The target is a pentapeptide repeat-containing protein from Enterobacteriaceae.

Target sequence: MNSADLSKILEEHKVWITSMRESGSRANLRGANLRDADLRGADLCDADLCGANLRDANLRDADLCDADLRDAD

Starting nanobody, numbered sequentially along the chain: QVQLVESGGGLVQAGGSLRLSCAASGSTSIPNYMGWYRQAPGKQRDFLAVISSTGRAYYADSVKGRFTISRDNAKNTAYLQMNSLKVEDTAVYYCAALTPEDYDEGYWGQGTQVTVSS

A model of the two together, with the target as the first chain:
């Protein structure tokens, strides 16, 4: 997955949170290839990361509260 | 059935400070987000700040540096510290919360009036 697509998904997720889920979209990273991704400081609370490949991703300061991480690497 | 009760609103002179509180009740788990919004008459509701259960906060650019959101998870309460208040901050301020069980819409308080006089 390229960084532009990831940035768009994260921005829509932020809108989803800040609108109290009235607009934007929950981050859907189900099965995504995020190997080596730079996710520093990302807000992924409530995100769908089921089956995502997070091997060697940089998650420093990422917020993953209530994220769906079933079957993620 | 989460209920949100705001307090701390009132009349304040420009340049002053006010601290709002929002107590959440009726839930067995803490909300994963609590936030503050405001609506002036005839305008859309504006996002101000939101804070996650782990303490990550986000602010609208219009209030960054003047407003600080915080929360006390043991008390299930969020706070909004408002400094350097301006007349244009006059609005009804709403607390809101998101729970991990419901992906549709969040819960909203009744609102508290903040009036900033010159």
């Amino acid at each position: 997955m390229n960084s532009a697509d990831l940035s768009k998904i994260l921005e829509e997720h932020k809108v989803w949170i800040t609108s109290m889920r009235e607009s934007g979209s929950r981050a859907n990273l189900r099965g995504a290839n995020l190997r080596d991704a730079d996710l520093r400081g990302a807000d992924l609370c409530d995100a769908d990361l089921c089956g995502a490949n997070l091997r060697d991703a940089n998650l420093r300061d990422a917020d993953l509260c209530d994220a769906d991480l079933r079957d993620a690497d | 059935q989460v209920q949100l009760v705001e307090s701390g609103g009132g009349l304040v002179q420009a340049g002053g400070s006010l601290r709002l509180s929002c107590a959440a009740s009726g839930s067995t788990s803490i909300p994963n987000y609590m936030g503050w919004y405001r609506q002036a008459p005839g305008k859309q509701r504006d996002f101000l700040a939101v804070i996650s259960s782990t303490g990550r906060a986000y602010y609208a650019d219009s209030v960054k540096g003047r407003f600080t959101i915080s929360r006390d998870n043991a008390k299930n309460t969020a706070y909004l510290q408002m400094n350097s208040l301006k007349v244009e901050d006059t609005a009804v301020y709403y607390c809101a919360a998101l729970t991990p069980e419901d992906y549709d819409e969040g819960y909203w308080g009744q609102g508290t009036q903040v009036t900033v006089s010159s």

All structures and outcomes here come from a structure prediction model, not from measurement, and real binding may differ.

How does the nanobody fare with tryptophan in place of Leu98 and glutamate in place of Tyr103, both in CDR3?

Prediction: This design comes out behind the starting nanobody, which remains the parent sequence, the one that new mutations are made on. Neither docks in a reliable position, so contacts cannot explain the difference.

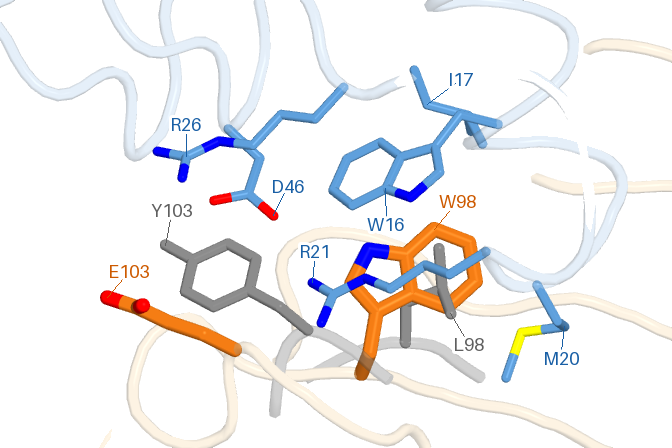
Trp98 and Glu103 with target Trp16, Met20 and Arg26, showing old side chains in gray, new ones in orange and target residues in blue. The close-ups each come from a single predicted structure, whose polar contacts are dashed; a bond that most other predictions lack is treated as absent in the text.

What does arginine in place of Gly35, in CDR1, do?

Prediction: It puts the design behind the parent sequence. A long, charged side chain may be hard to fit where there was none, but the binding position remains uncertain.

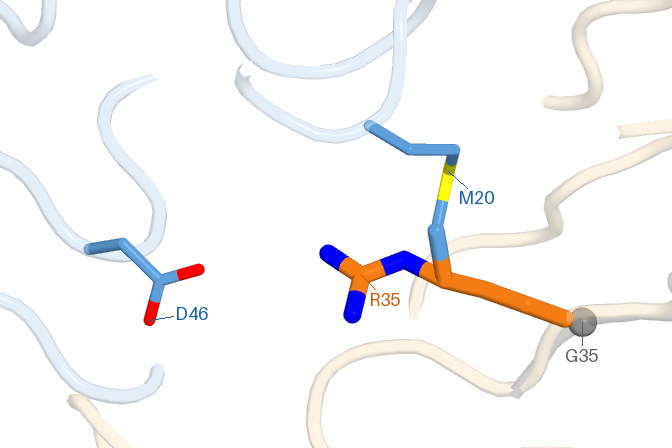
Arginine in place of Gly35, with target Met20 and Asp46 and the old binder laid onto the new pose.

What about glutamate in place of Gly35?

Prediction: This also comes out behind, again without a dependable pose. Since both charges lose ground, the position may simply prefer a small residue.

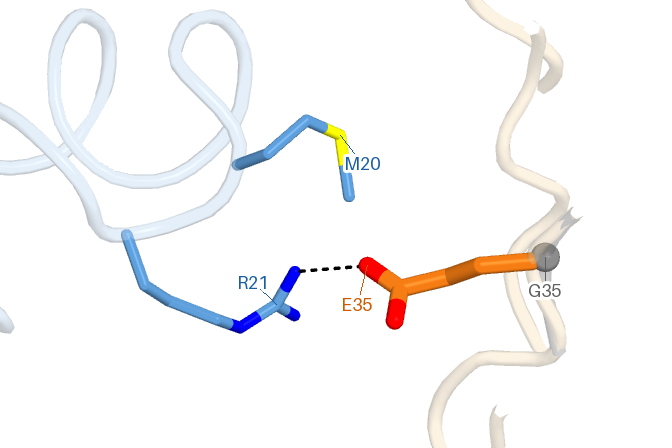
Glutamate in place of Gly35, with target Met20 and Arg21 and the old binder laid onto the new pose.

What happens with phenylalanine in place of both Ala96 and Tyr103 in CDR3?

Prediction: The parent sequence stays ahead. One mutation adds bulk and the other removes a hydroxyl, but the complex is too uncertain to show which matters.

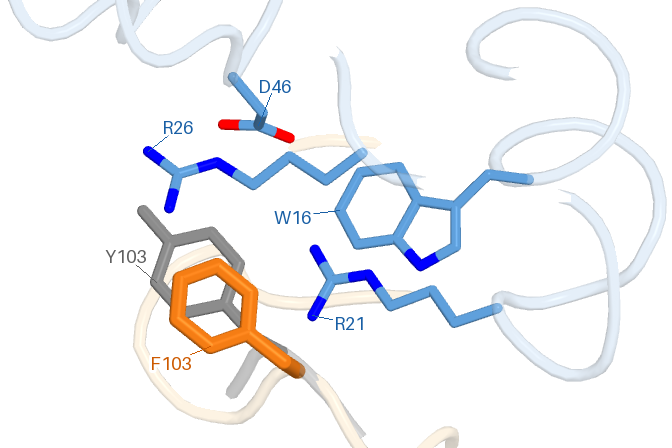
Phenylalanine in place of Tyr103, with target Trp16, Arg26 and Asp46.

How do proline in place of Tyr33 (CDR1) and phenylalanine in place of Tyr58 (CDR2) fare?

Prediction: They come out behind. Both remove a hydrogen-bonding hydroxyl, and proline restricts the backbone, though no trustworthy pose connects either change to the result.

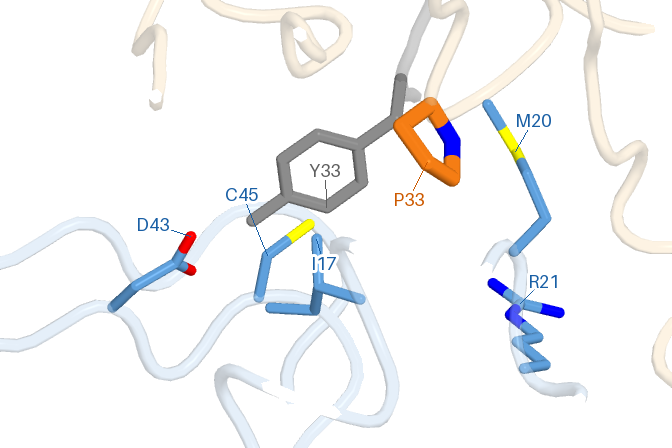
Proline in place of Tyr33, with target Ile17, Asp43 and Cys45.

What follows from histidine in place of Tyr103 and arginine in place of Glu105, both in CDR3?

Prediction: The design comes out far ahead and becomes the parent sequence. The nanobody now has a well-defined pose. His103 rests against target Trp16, Arg26 and Asp46, hydrogen-bonding to the aspartate, while the backbone of Arg105 bonds to target Arg21. A compact, polar ring plausibly suits this mixed aromatic and charged patch, but the gain belongs to the pair of mutations.

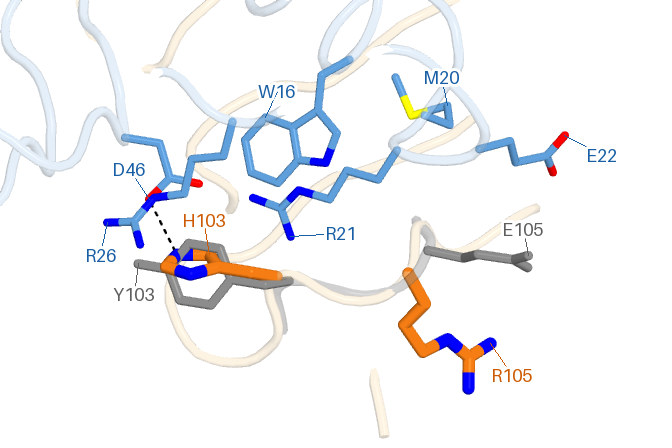
The mutations to His103 and Arg105, with target Trp16, Arg21, Arg26 and Asp46.

What is the effect of serine in place of both Asn32 (CDR1) and Arg56 (CDR2)?

Prediction: This comes out ahead, and both serines are carried forward. Asn32 hydrogen-bonds to target Asp46, whereas Ser32 bonds to Asp66 as well. Ser56 still touches target Asp63 and trades arginine's bonds to the backbone of target Gly41 and Asp61 for one to Asp63. Small hydroxyl groups seem to suit these aspartates, even though His103 loses target Asp46 and Arg105 loses its bond to target Arg21.

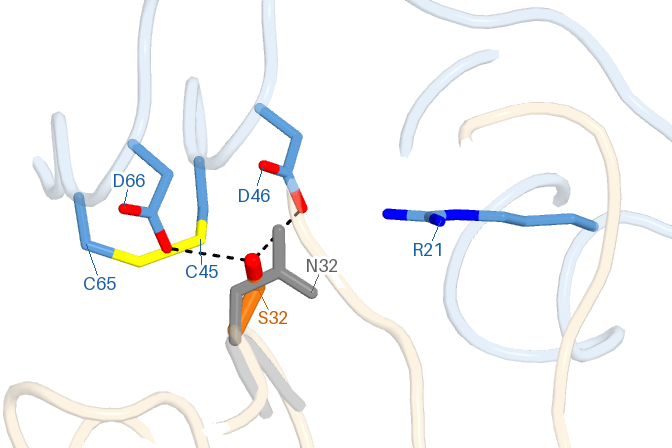
Serine in place of Asn32, with target Asp46 and Asp66.

How does a design with phenylalanine in place of Tyr33 and alanine in place of CDR3's Asp102 compare?

Prediction: It falls behind. Phe33 still lies against target Ile17 and Cys45 but lacks the hydroxyl that bonds to Asp43. Ala102 keeps the backbone bond to target Arg21. The missing hydroxyl is a likely cause, although the mutations are not tested separately.

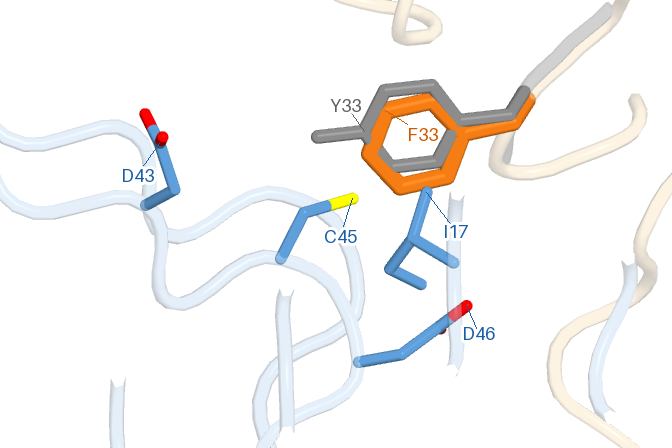
Phenylalanine in place of Tyr33, with target Ile17, Asp43 and Cys45.

What do arginine in place of Tyr33 and asparagine in place of CDR3's Gly106 do together?

Prediction: They leave the design far behind. Asn106 bonds to target Glu22 and, as glycine does, to the Met20 backbone, and His103 gains a backbone bond to target Arg21. However, Arg33 loses the bond to target Asp43, and binder Ser32 and Thr54 lose theirs to target Asp46, Asp66 and Asp63. The new bonds apparently cannot make up for that network.

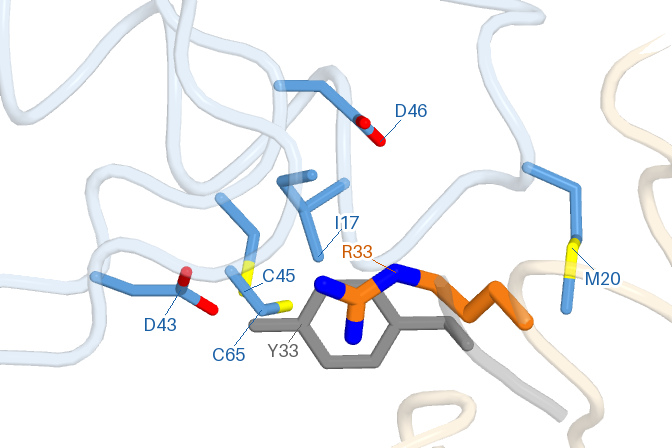
Arginine in place of Tyr33, with target Ile17, Asp43, Cys45 and Asp46.

Does asparagine in place of Thr99, in CDR3, change anything?

Prediction: The design comes out behind. Either residue bonds to target Arg21 through its backbone, and Arg105 even regains its own such bond, so the contacts do not explain the loss.

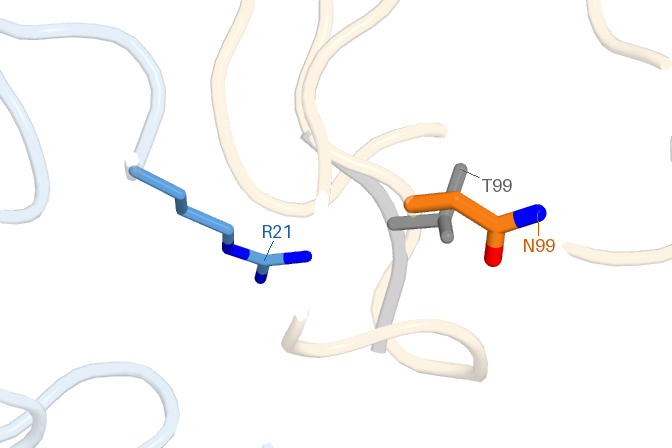
Asparagine in place of Thr99, with target Arg21.

What about glycine in place of Ala97 with tryptophan in place of Leu98, both in CDR3?

Prediction: This lands far behind the parent sequence. There, Ala97 grazes target Met20 and Leu98 sits against target Ile17, Met20 and Arg21, but the mutated nanobody cannot be placed reliably. Tryptophan may be too large, or glycine may loosen the loop.

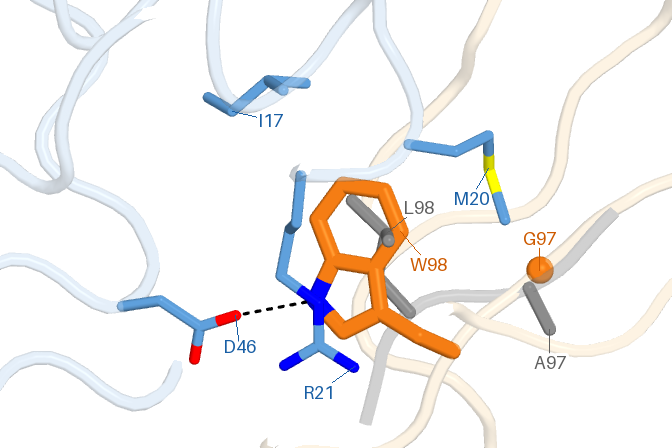
The mutations to Gly97 and Trp98, with target Ile17, Met20 and Arg21.

How do glutamate in place of Ser52 (CDR2) and serine in place of Thr99 fare?

Prediction: The pair comes out far behind. In the parent sequence, Ser52 bonds to target Asp63 and the Thr99 backbone to target Arg21, whereas this design has no settled pose. Repulsion between Glu52 and that aspartate is plausible, though Ser99 may contribute.

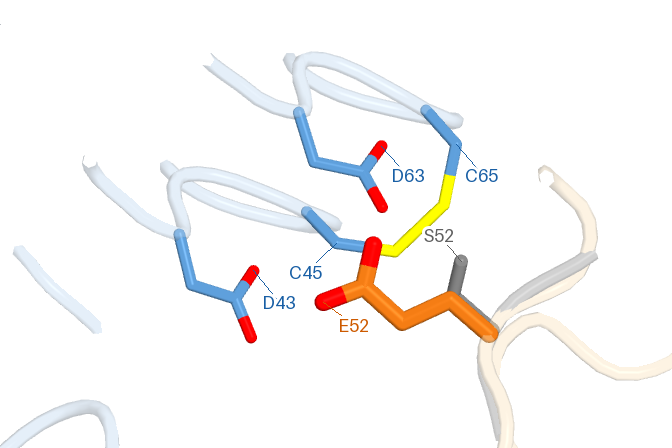
Glutamate in place of Ser52, laid onto the earlier pose, with target Asp43 and Asp63.

What happens with tryptophan in place of Thr99 and aspartate in place of His103?

Prediction: The parent sequence stays far ahead. Trp99 keeps the backbone bond to target Arg21. His103 lies against target Trp16 and Arg26 and hydrogen-bonds to the latter, but Asp103 only brushes target Trp16 and Arg21. Losing the ring may be costly, as may the added bulk at position 99.

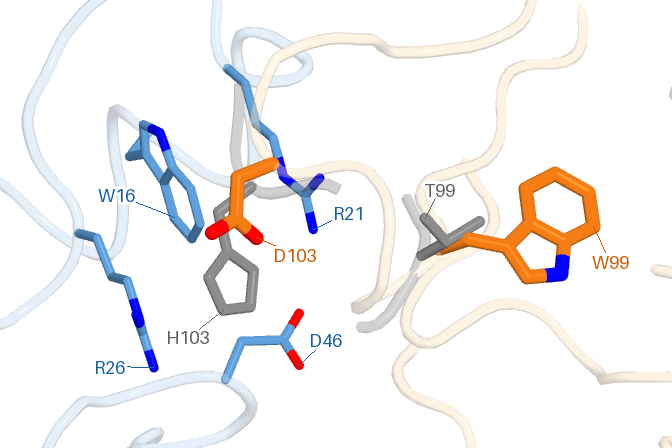
The mutations to Trp99 and Asp103, with target Trp16, Arg21 and Arg26.

What is the effect of glutamine in place of Asp102 and tryptophan in place of Gly106?

Prediction: The design drops far behind, and its docking becomes uncertain. Both original residues bond through their backbones, Asp102 to target Arg21 and Gly106 to target Met20. The larger side chains may disturb the loop shape that permits this.

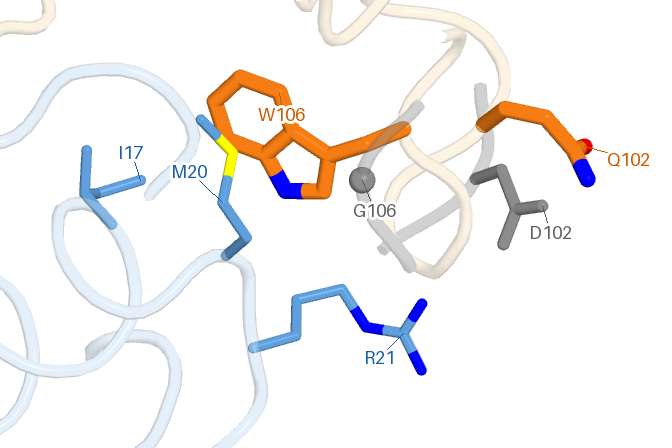
The mutations to Gln102 and Trp106, with target Ile17, Met20 and Arg21.

How does serine in place of Pro100, in CDR3, compare?

Prediction: It comes out about level, and the parent sequence is kept. Serine touches target Asp66 as proline does, suggesting that the ring is dispensable. The backbone bond between binder Gly106 and target Met20 disappears without evident cost.

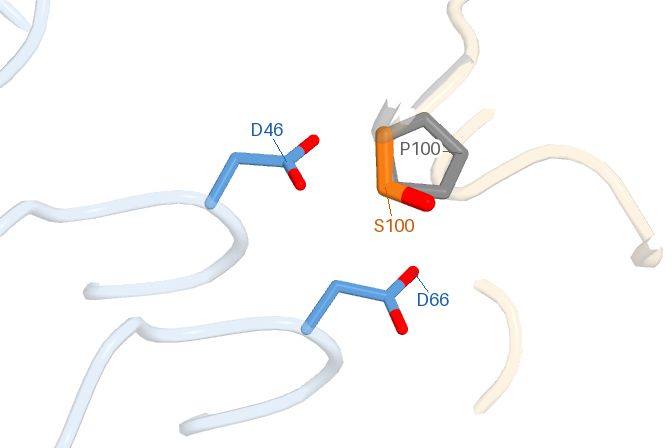
Serine in place of Pro100, with target Asp46 and Asp66.

What does arginine in place of Tyr33 do alone?

Prediction: It puts the design far behind. Tyrosine's fit against target Ile17 and Cys45 and its bond to Asp43 give way to an unreliable pose. Despite the acidic neighborhood, a positive charge seems a poor substitute for a ring bearing a hydroxyl.

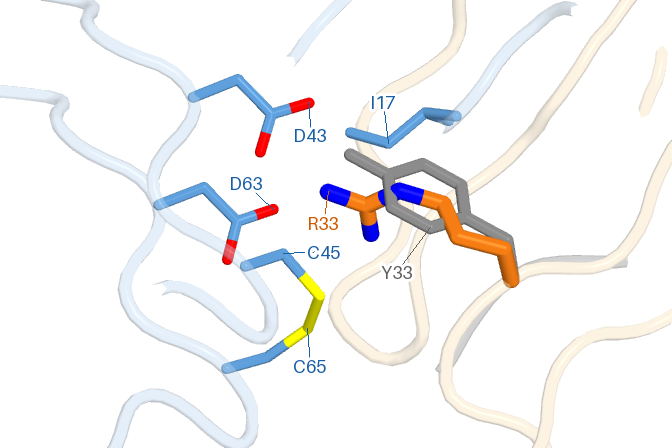
Arginine in place of Tyr33, laid onto the earlier pose, with target Ile17, Asp43 and Cys45.

What follows from asparagine in place of Leu98?

Prediction: This design comes out ahead and becomes the parent sequence. Asn98 gives up leucine's contact with target Ile17, stays against Met20 and Arg21, and adds a hydrogen bond to Arg21. Binder Tyr58 now meets target Ile17 and Thr18, while Gly106 loses its bond to target Met20. An amide of about leucine's size probably helps by filling similar space while giving the arginine a polar partner.

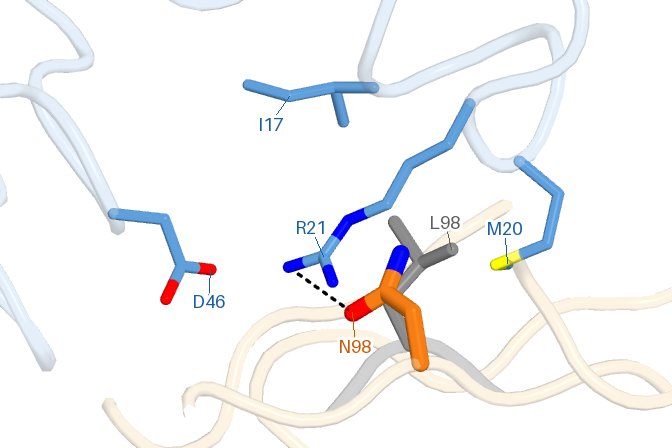
Asparagine in place of Leu98, with target Ile17, Met20 and Arg21.

What about isoleucine in place of Val50 and aspartate in place of Thr54, both in CDR2?

Prediction: Together they come out far behind. Ile50 presses against target Ile17, Thr18 and Met20, which valine only skims, but Tyr58 loses its contact with that Ile17. Asp54 replaces a hydrogen bond to target Asp63 with a nearby like charge. That repulsion probably outweighs any benefit from closer packing.

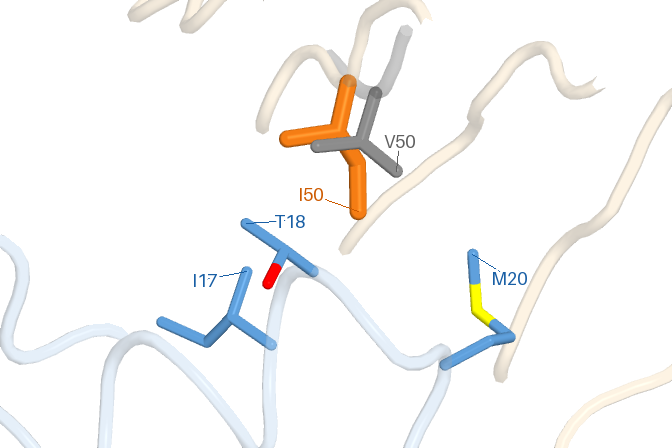
Isoleucine in place of Val50, with target Ile17, Thr18 and Met20.

How does the design fare with arginine in place of both Ser56 and His103?

Prediction: It comes out behind. Arg56 exchanges serine's hydrogen bond to target Asp63 for a salt bridge, touches target Asp43, and bonds to the backbone of target Gly41 and Asp61. Arg103, however, loses histidine's contact with target Trp16 and its bond to Arg26, and sets a positive charge beside that arginine. This cost may exceed what position 56 adds.

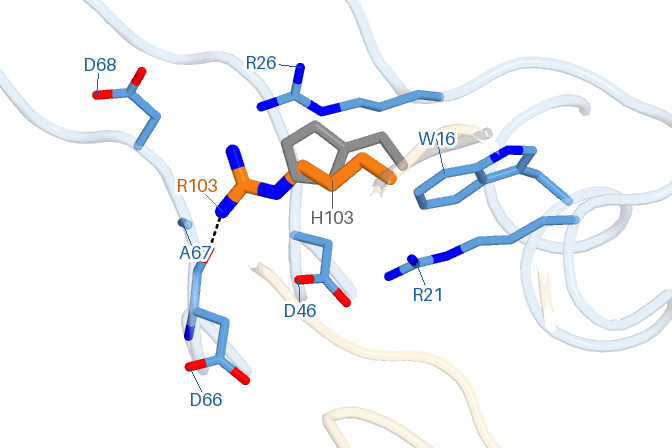
Arginine in place of His103, with target Trp16, Arg26 and Asp46.

The best design overall carries serine in place of Asn32 and Arg56, asparagine in place of Leu98, histidine in place of Tyr103 and arginine in place of Glu105. It comes out far ahead of the starting nanobody in the prediction, with a confidently modelled interface.

Final sequence: QVQLVESGGGLVQAGGSLRLSCAASGSTSIPSYMGWYRQAPGKQRDFLAVISSTGSAYYADSVKGRFTISRDNAKNTAYLQMNSLKVEDTAVYYCAANTPEDHDRGYWGQGTQVTVSS

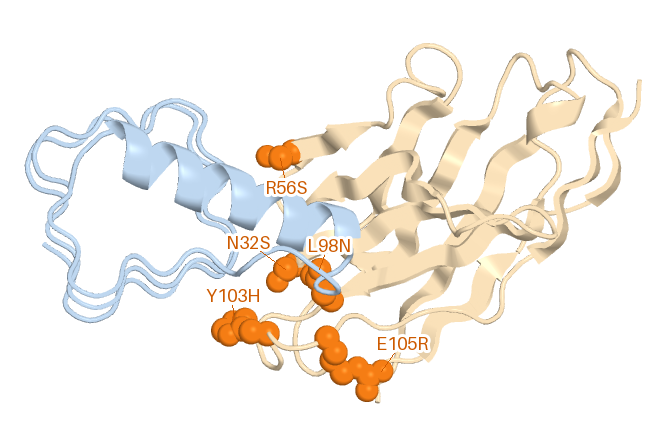
The whole final complex, with the target pale blue, the binder pale orange and side chains that differ from the start as orange spheres.

Against this target, the predictions favor neutral hydrogen-bond donors facing the aspartates. Binder Ser32 serves target Asp46 and Asp66, while binder Ser52, Thr54 and Ser56 converge on target Asp63. The binder's Tyr33 and Tyr58 each combine packing against target Ile17 with a bond to Asp43.

In CDR3, they favor a modest polar residue, asparagine, at position 98 beside target Arg21, which also bonds to the backbone of binder residues 99 and 102. Histidine at 103 fits target Trp16 and Arg26. It enters together with Arg105, which has no direct contact in the final model and whose own contribution is unknown. The framework also takes part: binder Tyr37 and Trp108 join Ala96 around target Met20, Phe47 meets target Thr18, and Arg45 forms a salt bridge with target Glu22.

The predictions disfavor replacing binder Tyr33 or Thr99, or adding charge at Gly35. On the evidence of paired mutations, they also argue against acidic residues near target Asp63, a positive charge beside target Arg26, and tryptophan at binder positions 98 or 106.